# Mutating a minibinder against a Microcella DUF402 protein

An arginine projects from a helix of the target, a DUF402 domain-containing protein from Microcella, one turn from an exposed leucine. The pair typifies this site, where positive charges border a hydrophobic patch. All structures and binding outcomes here came from computation, not laboratory measurement.

Target sequence: MTLEPGSDAELRWRKWDGSPHWVHPVIVLGEDETGVWFGQQQGTVSRRPGADFHAYRPNVKVLMPGEQWMPAFFPDREGSRIGLYVDIAAELRLEEFGASAIDMDLDVIVRAPRASPYIDDVDEFSEHRRTLGYPDAVAARVLADARRVRDLAARREGVFDGRAAAWLALMER

Starting binder, 73 residues: MDEKEAKLLLDIAGINTEYAEVERLPSDDISVLFVEIKKEYFNYDNLKRLDPDITYDVFSDPDDVYIFFLERK

Computed backbone of the complex, before any changes:
């Protein structure tokens, strides 16, 4: 890994056709057996063509070797609208600037701290599969990953077992 | 879509649920009925039976067919 704990980095997303998507400024938090952890402070601005998004709450994300999805964990607070947001990706990898990935449309979301996980943006996935030309094998793998991630999140298994809490505490300011 | 509507779509499309995984995937904007079924148990011609207003997408890998039935809320 070329990124040092405490350094600024970027998570750079693109669409299947190579066009720019979200860029998330992050802080490198460190590495453990799960993978490389990144954090965002409240108020951090992420941008894509035509839009920006202000991080409503602090959050942490992790890049796990061998996996093609990136979970983002949010504080479990009253009034929270999102507790978990998982981007399903292709070509997710570490870079010297942080990380890069292709956004494959499907997300696994937990709205409100106690809601069940669900897969979002199936209509967008369906549209982009046709308009951007996702190979059938890639589309099937992306869908399988989304369903597996939803089930893991529902059972609080793997990365969803509470291990993110210690990393999240580092983002308290 | 409700359970009765989902069952009707599956029946019209000739989907035998003994050989398929079927899930309702709630979303904020749309209702999705997802089907995964082995190719040998699915006949693409059955999709022609659907009401023209039914929106669906279908694709496959070597072993399975994947179908999304999409309904706006």
């Amino acid at each position: 890994m070329t990124l040092e704990p405490g350094s600024d980095a970027e998570l750079r997303w693109r669409k299947w056709d190579g066009s720019p998507h979200w860029v998330h400024p992050v802080i490198v938090l460190g590495e453990d057996e799960t993978g490389v952890w990144f954090g965002q402070q409240q108020g951090t601005v992420s941008r894509r063509p035509g839009a920006d998004f202000h991080a409503y709450r602090p959050n942490v994300k992790v890049l796990m070797p061998g996996e093609q999805w990136m979970p983002a964990f949010f504080p479990d607070r009253e009034g929270s609208r999102i507790g978990l947001y998982v981007d399903i990706a292709a070509e997710l990898r570490l870079e010297e600037f942080g990380a890069s990935a292709i956004d494959m449309d499907l997300d696994v979301i937990v709205r409100a701290p106690r809601a069940s996980p669900y897969i979002d943006d199936v209509d967008e996935f369906s549209e982009h599969r046709r308009t951007l030309g996702y190979p059938d094998a890639v589309a099937a793998r992306v869908l399988a990953d989304a369903r597996r991630v939803r089930d893991l999140a529902a059972r609080r298994e793997g990365v969803f077992d509470g291990r993110a809490a210690a990393w999240l505490a580092l983002m308290e300011r | 879509m409700d359970e009765k509507e989902a069952k009707l779509l599956l029946d019209i499309a000739g989907i035998n649920t003994e050989y398929a995984e079927v899930e309702r995937l709630p979303s904020d904007d749309i209702s999705v009925l997802f089907v995964e079924i082995k190719k040998e148990y699915f006949n693409y011609d059955n999709l022609k039976r659907l009401d023209p207003d039914i929106t669906y997408d279908v694709f496959s890998d070597p072993d399975d067919v994947y179908i999304f039935f999409l309904e706006r809320k």

The binder laid its β-sheet across the target's helices. Its V32, F34, F59 and F68 covered the patch around target V122, F125, A140 and L143. At the rim, binder E21, E23 and E36 paired with target R147, the arginine above, while binder D57 paired with target R129 and R130.

Each step was compared with the template, meaning the best design so far. Mutations always refer to the binder.

## Step 1: E23Y + V32L

Had the binder taken on E23Y + V32L, the predicted result would have been a large loss of binding. On strand 1, E23 had formed salt bridges with target R147 and R150, which neutral tyrosine cannot do. On strand 2, V32 had rested against target V122, where leucine may have fitted poorly. No reliable pose emerged, and the starting design remained the template.

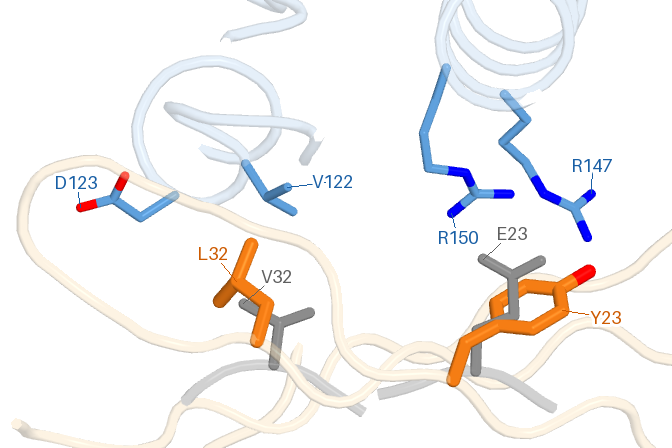
E23Y + V32L overlaid on the earlier pose near target V122, R147 and R150, with old side chains gray, new ones orange and target residues blue. In every panel, a dashed line is a polar contact in that particular model; the text counts only contacts that most of the models share.

## Step 2: F34T + E36Q

The F34T + E36Q variant, modelled with the target, was seemingly a much weaker binder. On strand 2, F34 had covered target L143 and R147, and E36 had paired with that arginine. Shrinking the ring and neutralizing the acid plausibly weakened this corner, though the model could not place the variant with confidence. It was dropped.

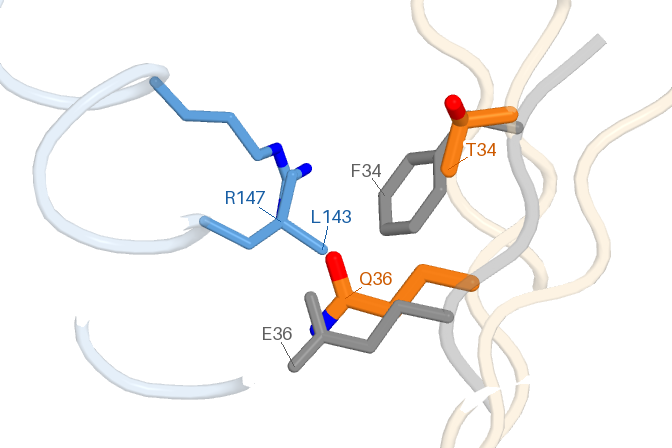
F34T + E36Q overlaid on the earlier pose beside target L143 and R147.

## Step 3: D61T + L70I

What D61T + L70I did to predicted binding was improve it. On strand 3, D61 had leaned on target A140, whereas threonine only grazed that area, perhaps usefully removing a negative charge near target D136. On strand 4, L70 had brushed target S126, but isoleucine settled against target D123. Binder R72 also gained a salt bridge to D123. The pair entered the template.

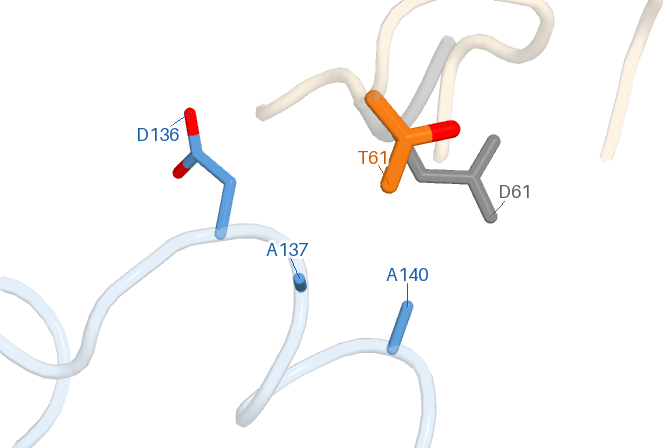
D61T beside target D136, A137 and A140.

## Step 4: F59D + F68W

Through F59D + F68W, the binder's computed affinity fell sharply. F59, on strand 3, had nestled among target R129, D136, A139 and A140, while F68, on strand 4, had covered target V122, F125 and L143. Aspartate would bring charge to a largely nonpolar contact, and tryptophan might crowd the patch. No dependable pose was found, and neither mutation was kept.

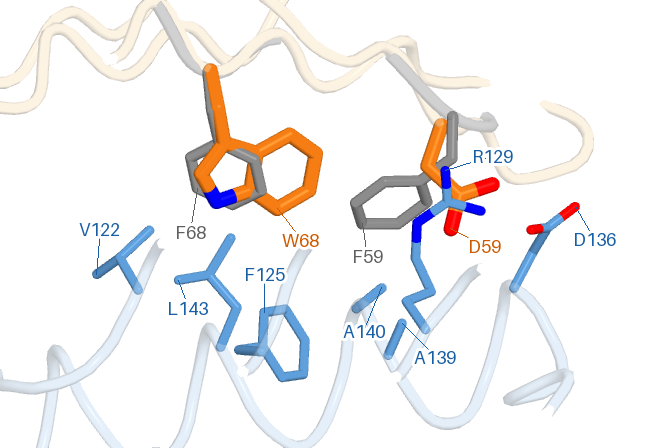
F59D + F68W overlaid on the earlier pose around target V122, F125, R129, A140 and L143.

## Step 5: S27K + F34I

Swapped into the template, S27K + F34I severely impaired predicted binding. Loop residue S27 had lightly touched target Y118, I119 and D120. Lysine added positive charge facing an arginine-rich site, while isoleucine removed the flat ring lying on target L143 and R147. Either could have hurt, but the pose was too uncertain to say, and both were discarded.

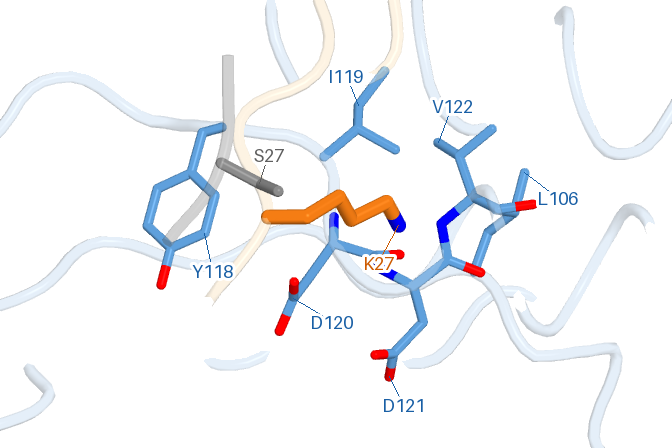
S27K overlaid on the earlier pose near target Y118, I119 and D120.

## Step 6: F34Y + F68L

F34Y + F68L appeared highly beneficial to modelled binding. Tyrosine preserved the ring's contacts with target L143 and R147 while adding a hydroxyl suited to a polar rim. The smaller L68 stayed on target V122 and F125 but released L143, which binder F59 now reached, suggesting a better fit in the core. This variant became the template, despite losing the salt bridge from binder E36 to R147.

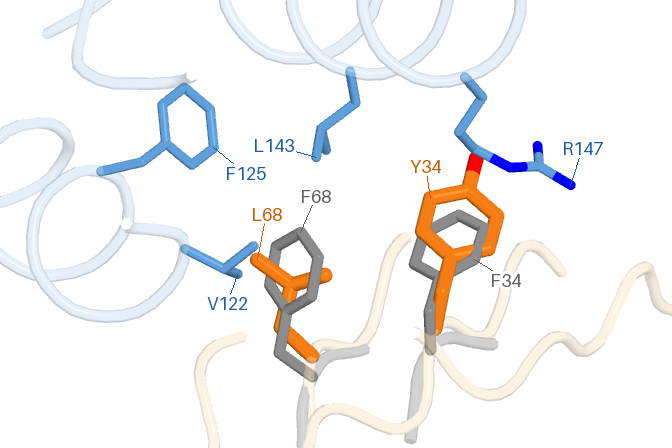
F34Y + F68L against target V122, F125, L143 and R147.

## Step 7: E23A + Y34R + E36F + V58A

With E23A + Y34R + E36F + V58A, the expected result was a steep loss of binding. The mutations stripped acids from around target R147 and R150 and set an arginine opposite R147, inviting repulsion. V58 had hydrogen-bonded to target R129 through its backbone, which alanine could in principle also do. No convincing complex formed, and the template stood.

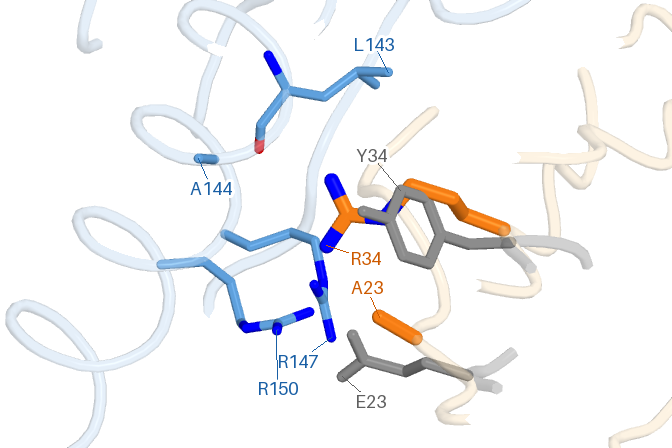
Y34R and E23A overlaid on the earlier pose near target L143, R147 and R150.

## Step 8: D57L + F59Y

In the modelled complex, D57L + F59Y seemingly made a far weaker binder. On strand 3, D57 had hydrogen-bonded to target S126 and paired with R129 and R130, interactions unavailable to leucine. The binder adopted another pose, with L57 and Y59 both against target R141, suggesting that the original anchoring had been lost. The pair was rejected.

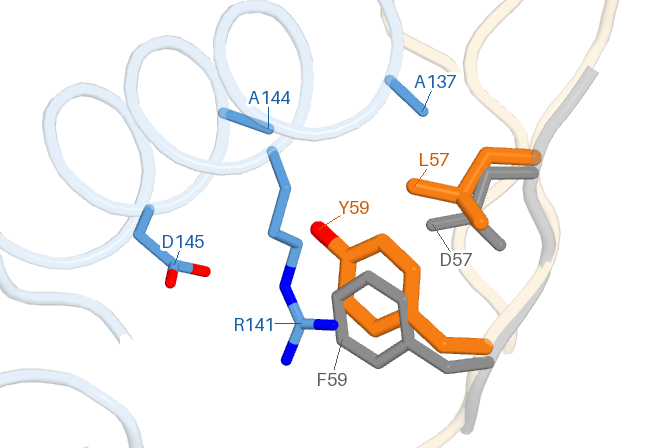
D57L + F59Y near target A137, R141 and A144, with the old binder overlaid on the new pose.

## Step 9: E21D + V32F + D57M + F59W

What E21D + V32F + D57M + F59W did to computed binding was greatly reduce it. E21D shortened an acid facing target R147, and methionine removed the charge facing target R129 and R130. The bulkier residues at 32 and 59 may have crowded target V122 and A140. The variant had no trustworthy pose and was set aside.

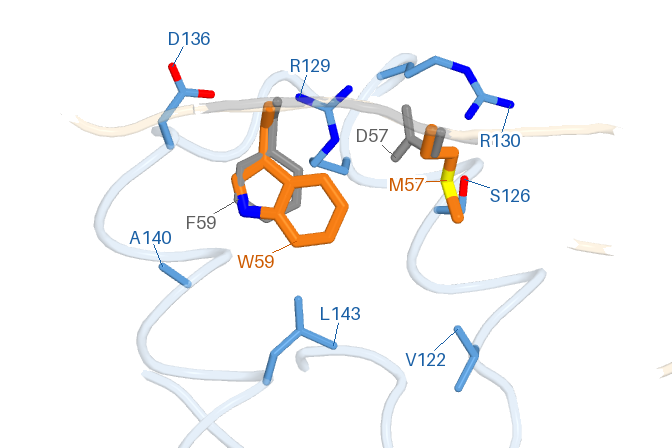
D57M and F59W overlaid on the earlier pose near target S126, R129, R130 and A140.

## Step 10: I30H + I70A

I30H + I70A modified strands 2 and 4, and predicted affinity dropped steeply. I30 had lain against target V122 and D123, with I70 also on D123. Histidine offered a hydrogen bond to D123, but alanine made no lasting contact, and binder D28 lost its salt bridge to target R111. New contacts from binder residues 25 to 27 apparently could not compensate, so the template was unchanged.

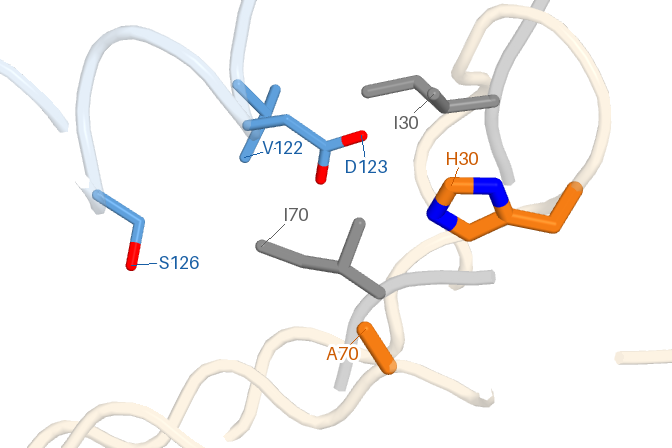
I30H + I70A beside target V122, D123 and S126.

## Step 11: D28N + F59Y

Introduced into the template, D28N + F59Y badly impaired modelled binding. Loop residue D28 had paired with target R111 and hydrogen-bonded to target Y118, and asparagine lacks the charge for that pairing. Tyrosine added a hydroxyl that the snug site around target A139 and L143 may not accommodate. The pose was unresolved, and neither mutation was retained.

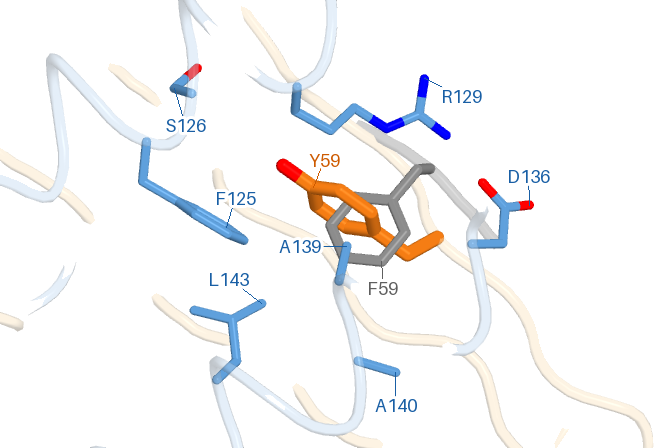
F59Y among target F125, R129, A139, A140 and L143.

## Step 12: E21D + I30V

E21D + I30V appeared beneficial to predicted binding. Aspartate kept the salt bridge to target R147 without glutamate's additional packing, and valine stayed on target D123 while leaving V122. Binder S27 now rested on target D120, although binder D28 came close to that like charge. The contacts did not clearly explain the gain. Both mutations joined the template.

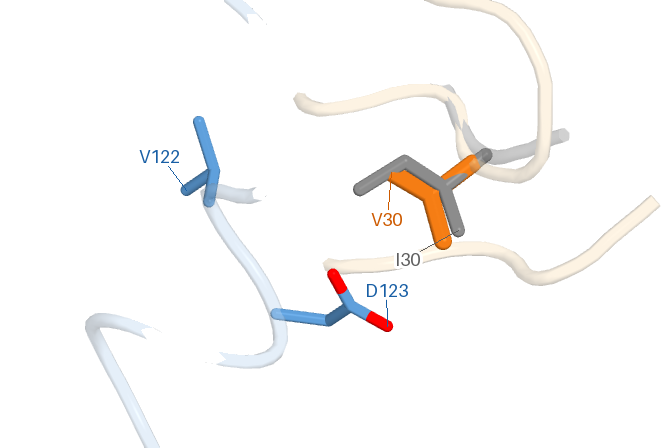
I30V beside target V122 and D123.

## Step 13: D21Q + E23Y + P26W + D57E

Had the template acquired D21Q + E23Y + P26W + D57E, predicted binding would have been far poorer. Strand 1 lost its acids facing target R147 and R150, and tryptophan added bulk where proline had skimmed target Y118 and I119. Glutamate preserved the charge facing target R129 and R130 but lengthened its reach. The variant could not be reliably positioned and was dropped.

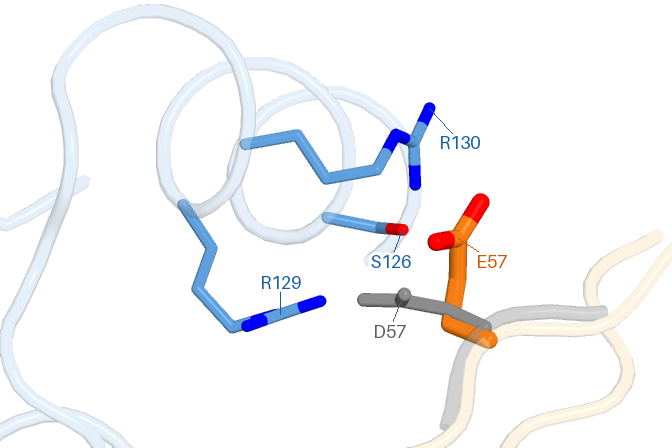
D57E overlaid on the earlier pose near target S126, R129 and R130.

## Step 14: F59D + S60Y

Modelled against the target, F59D + S60Y was seemingly a much weaker binder. S60 had only brushed target D136, but F59 had spanned target R129, D136, A139, A140 and L143. Aspartate would probably leave that surface uncovered and repel D136, with the neighboring tyrosine poorly placed to substitute. No credible pose resulted, and the template stayed.

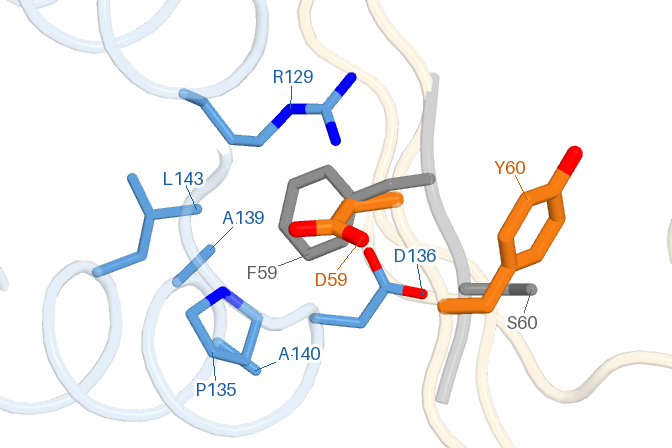
F59D + S60Y overlaid on the earlier pose near target R129, D136, A140 and L143.

## Step 15: L8E + E23D + R24I + P26E

The effect of L8E + E23D + R24I + P26E on computed binding was to improve it. D23 kept the salt bridges to target R147 and R150 and added packing against R147. I24 newly grazed R150, E26 skimmed target Y118 and I119 as proline had, and helix position 8 remained off the interface. Binder L25 gained target V122, while binder D28 traded target Y118 for a salt bridge to R114. The more negative charge may have suited this basic site. All four mutations were kept.

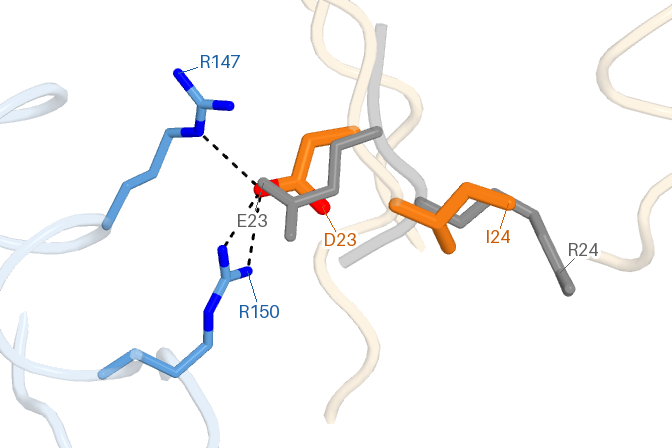
E23D and R24I beside target R147 and R150.

## The resulting design

The best design combined steps 3, 6, 12 and 15. It had a confidently modelled interface and was predicted to bind far better than the start.

Final sequence: MDEKEAKELLDIAGINTEYADVDILESDDVSVLYVEIKKEYFNYDNLKRLDPDITYDVFSTPDDVYILFIERK

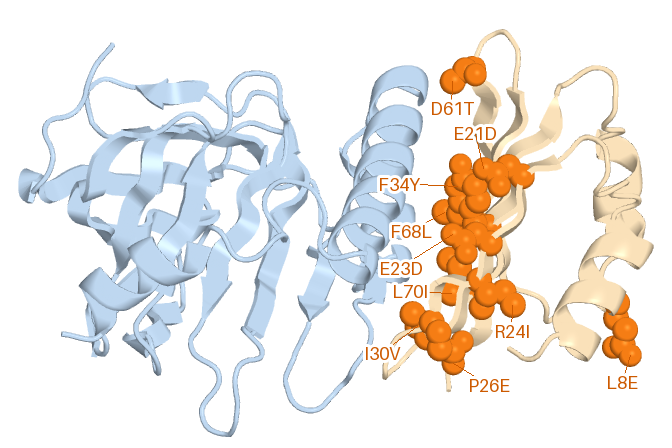
The final complex, with the target pale blue, the binder pale orange and side chains differing from the start as orange spheres.

## What this target wants

Because mutations always came in groups, individual preferences are inferences. The predictions favored acids at the rim: binder D21 and D23 for target R147, with D23 also reaching R150, D28 for target R111 and R114, and D57 for target S126, R129 and R130. Binder R72 supplied the opposite charge for target D123.

In the center, they favored phenylalanine at binder position 59 and tyrosine at 34, both against target L143. Modest aliphatic residues filled in around them, with binder L25 and V32 on target V122, L68 on L143, and V30 and I70 on D123.

The predictions disfavored variants that neutralized the acids at 21, 23, 28 or 57, removed the ring at 34, replaced F59, enlarged 32 or 68, or cut 70 down to alanine.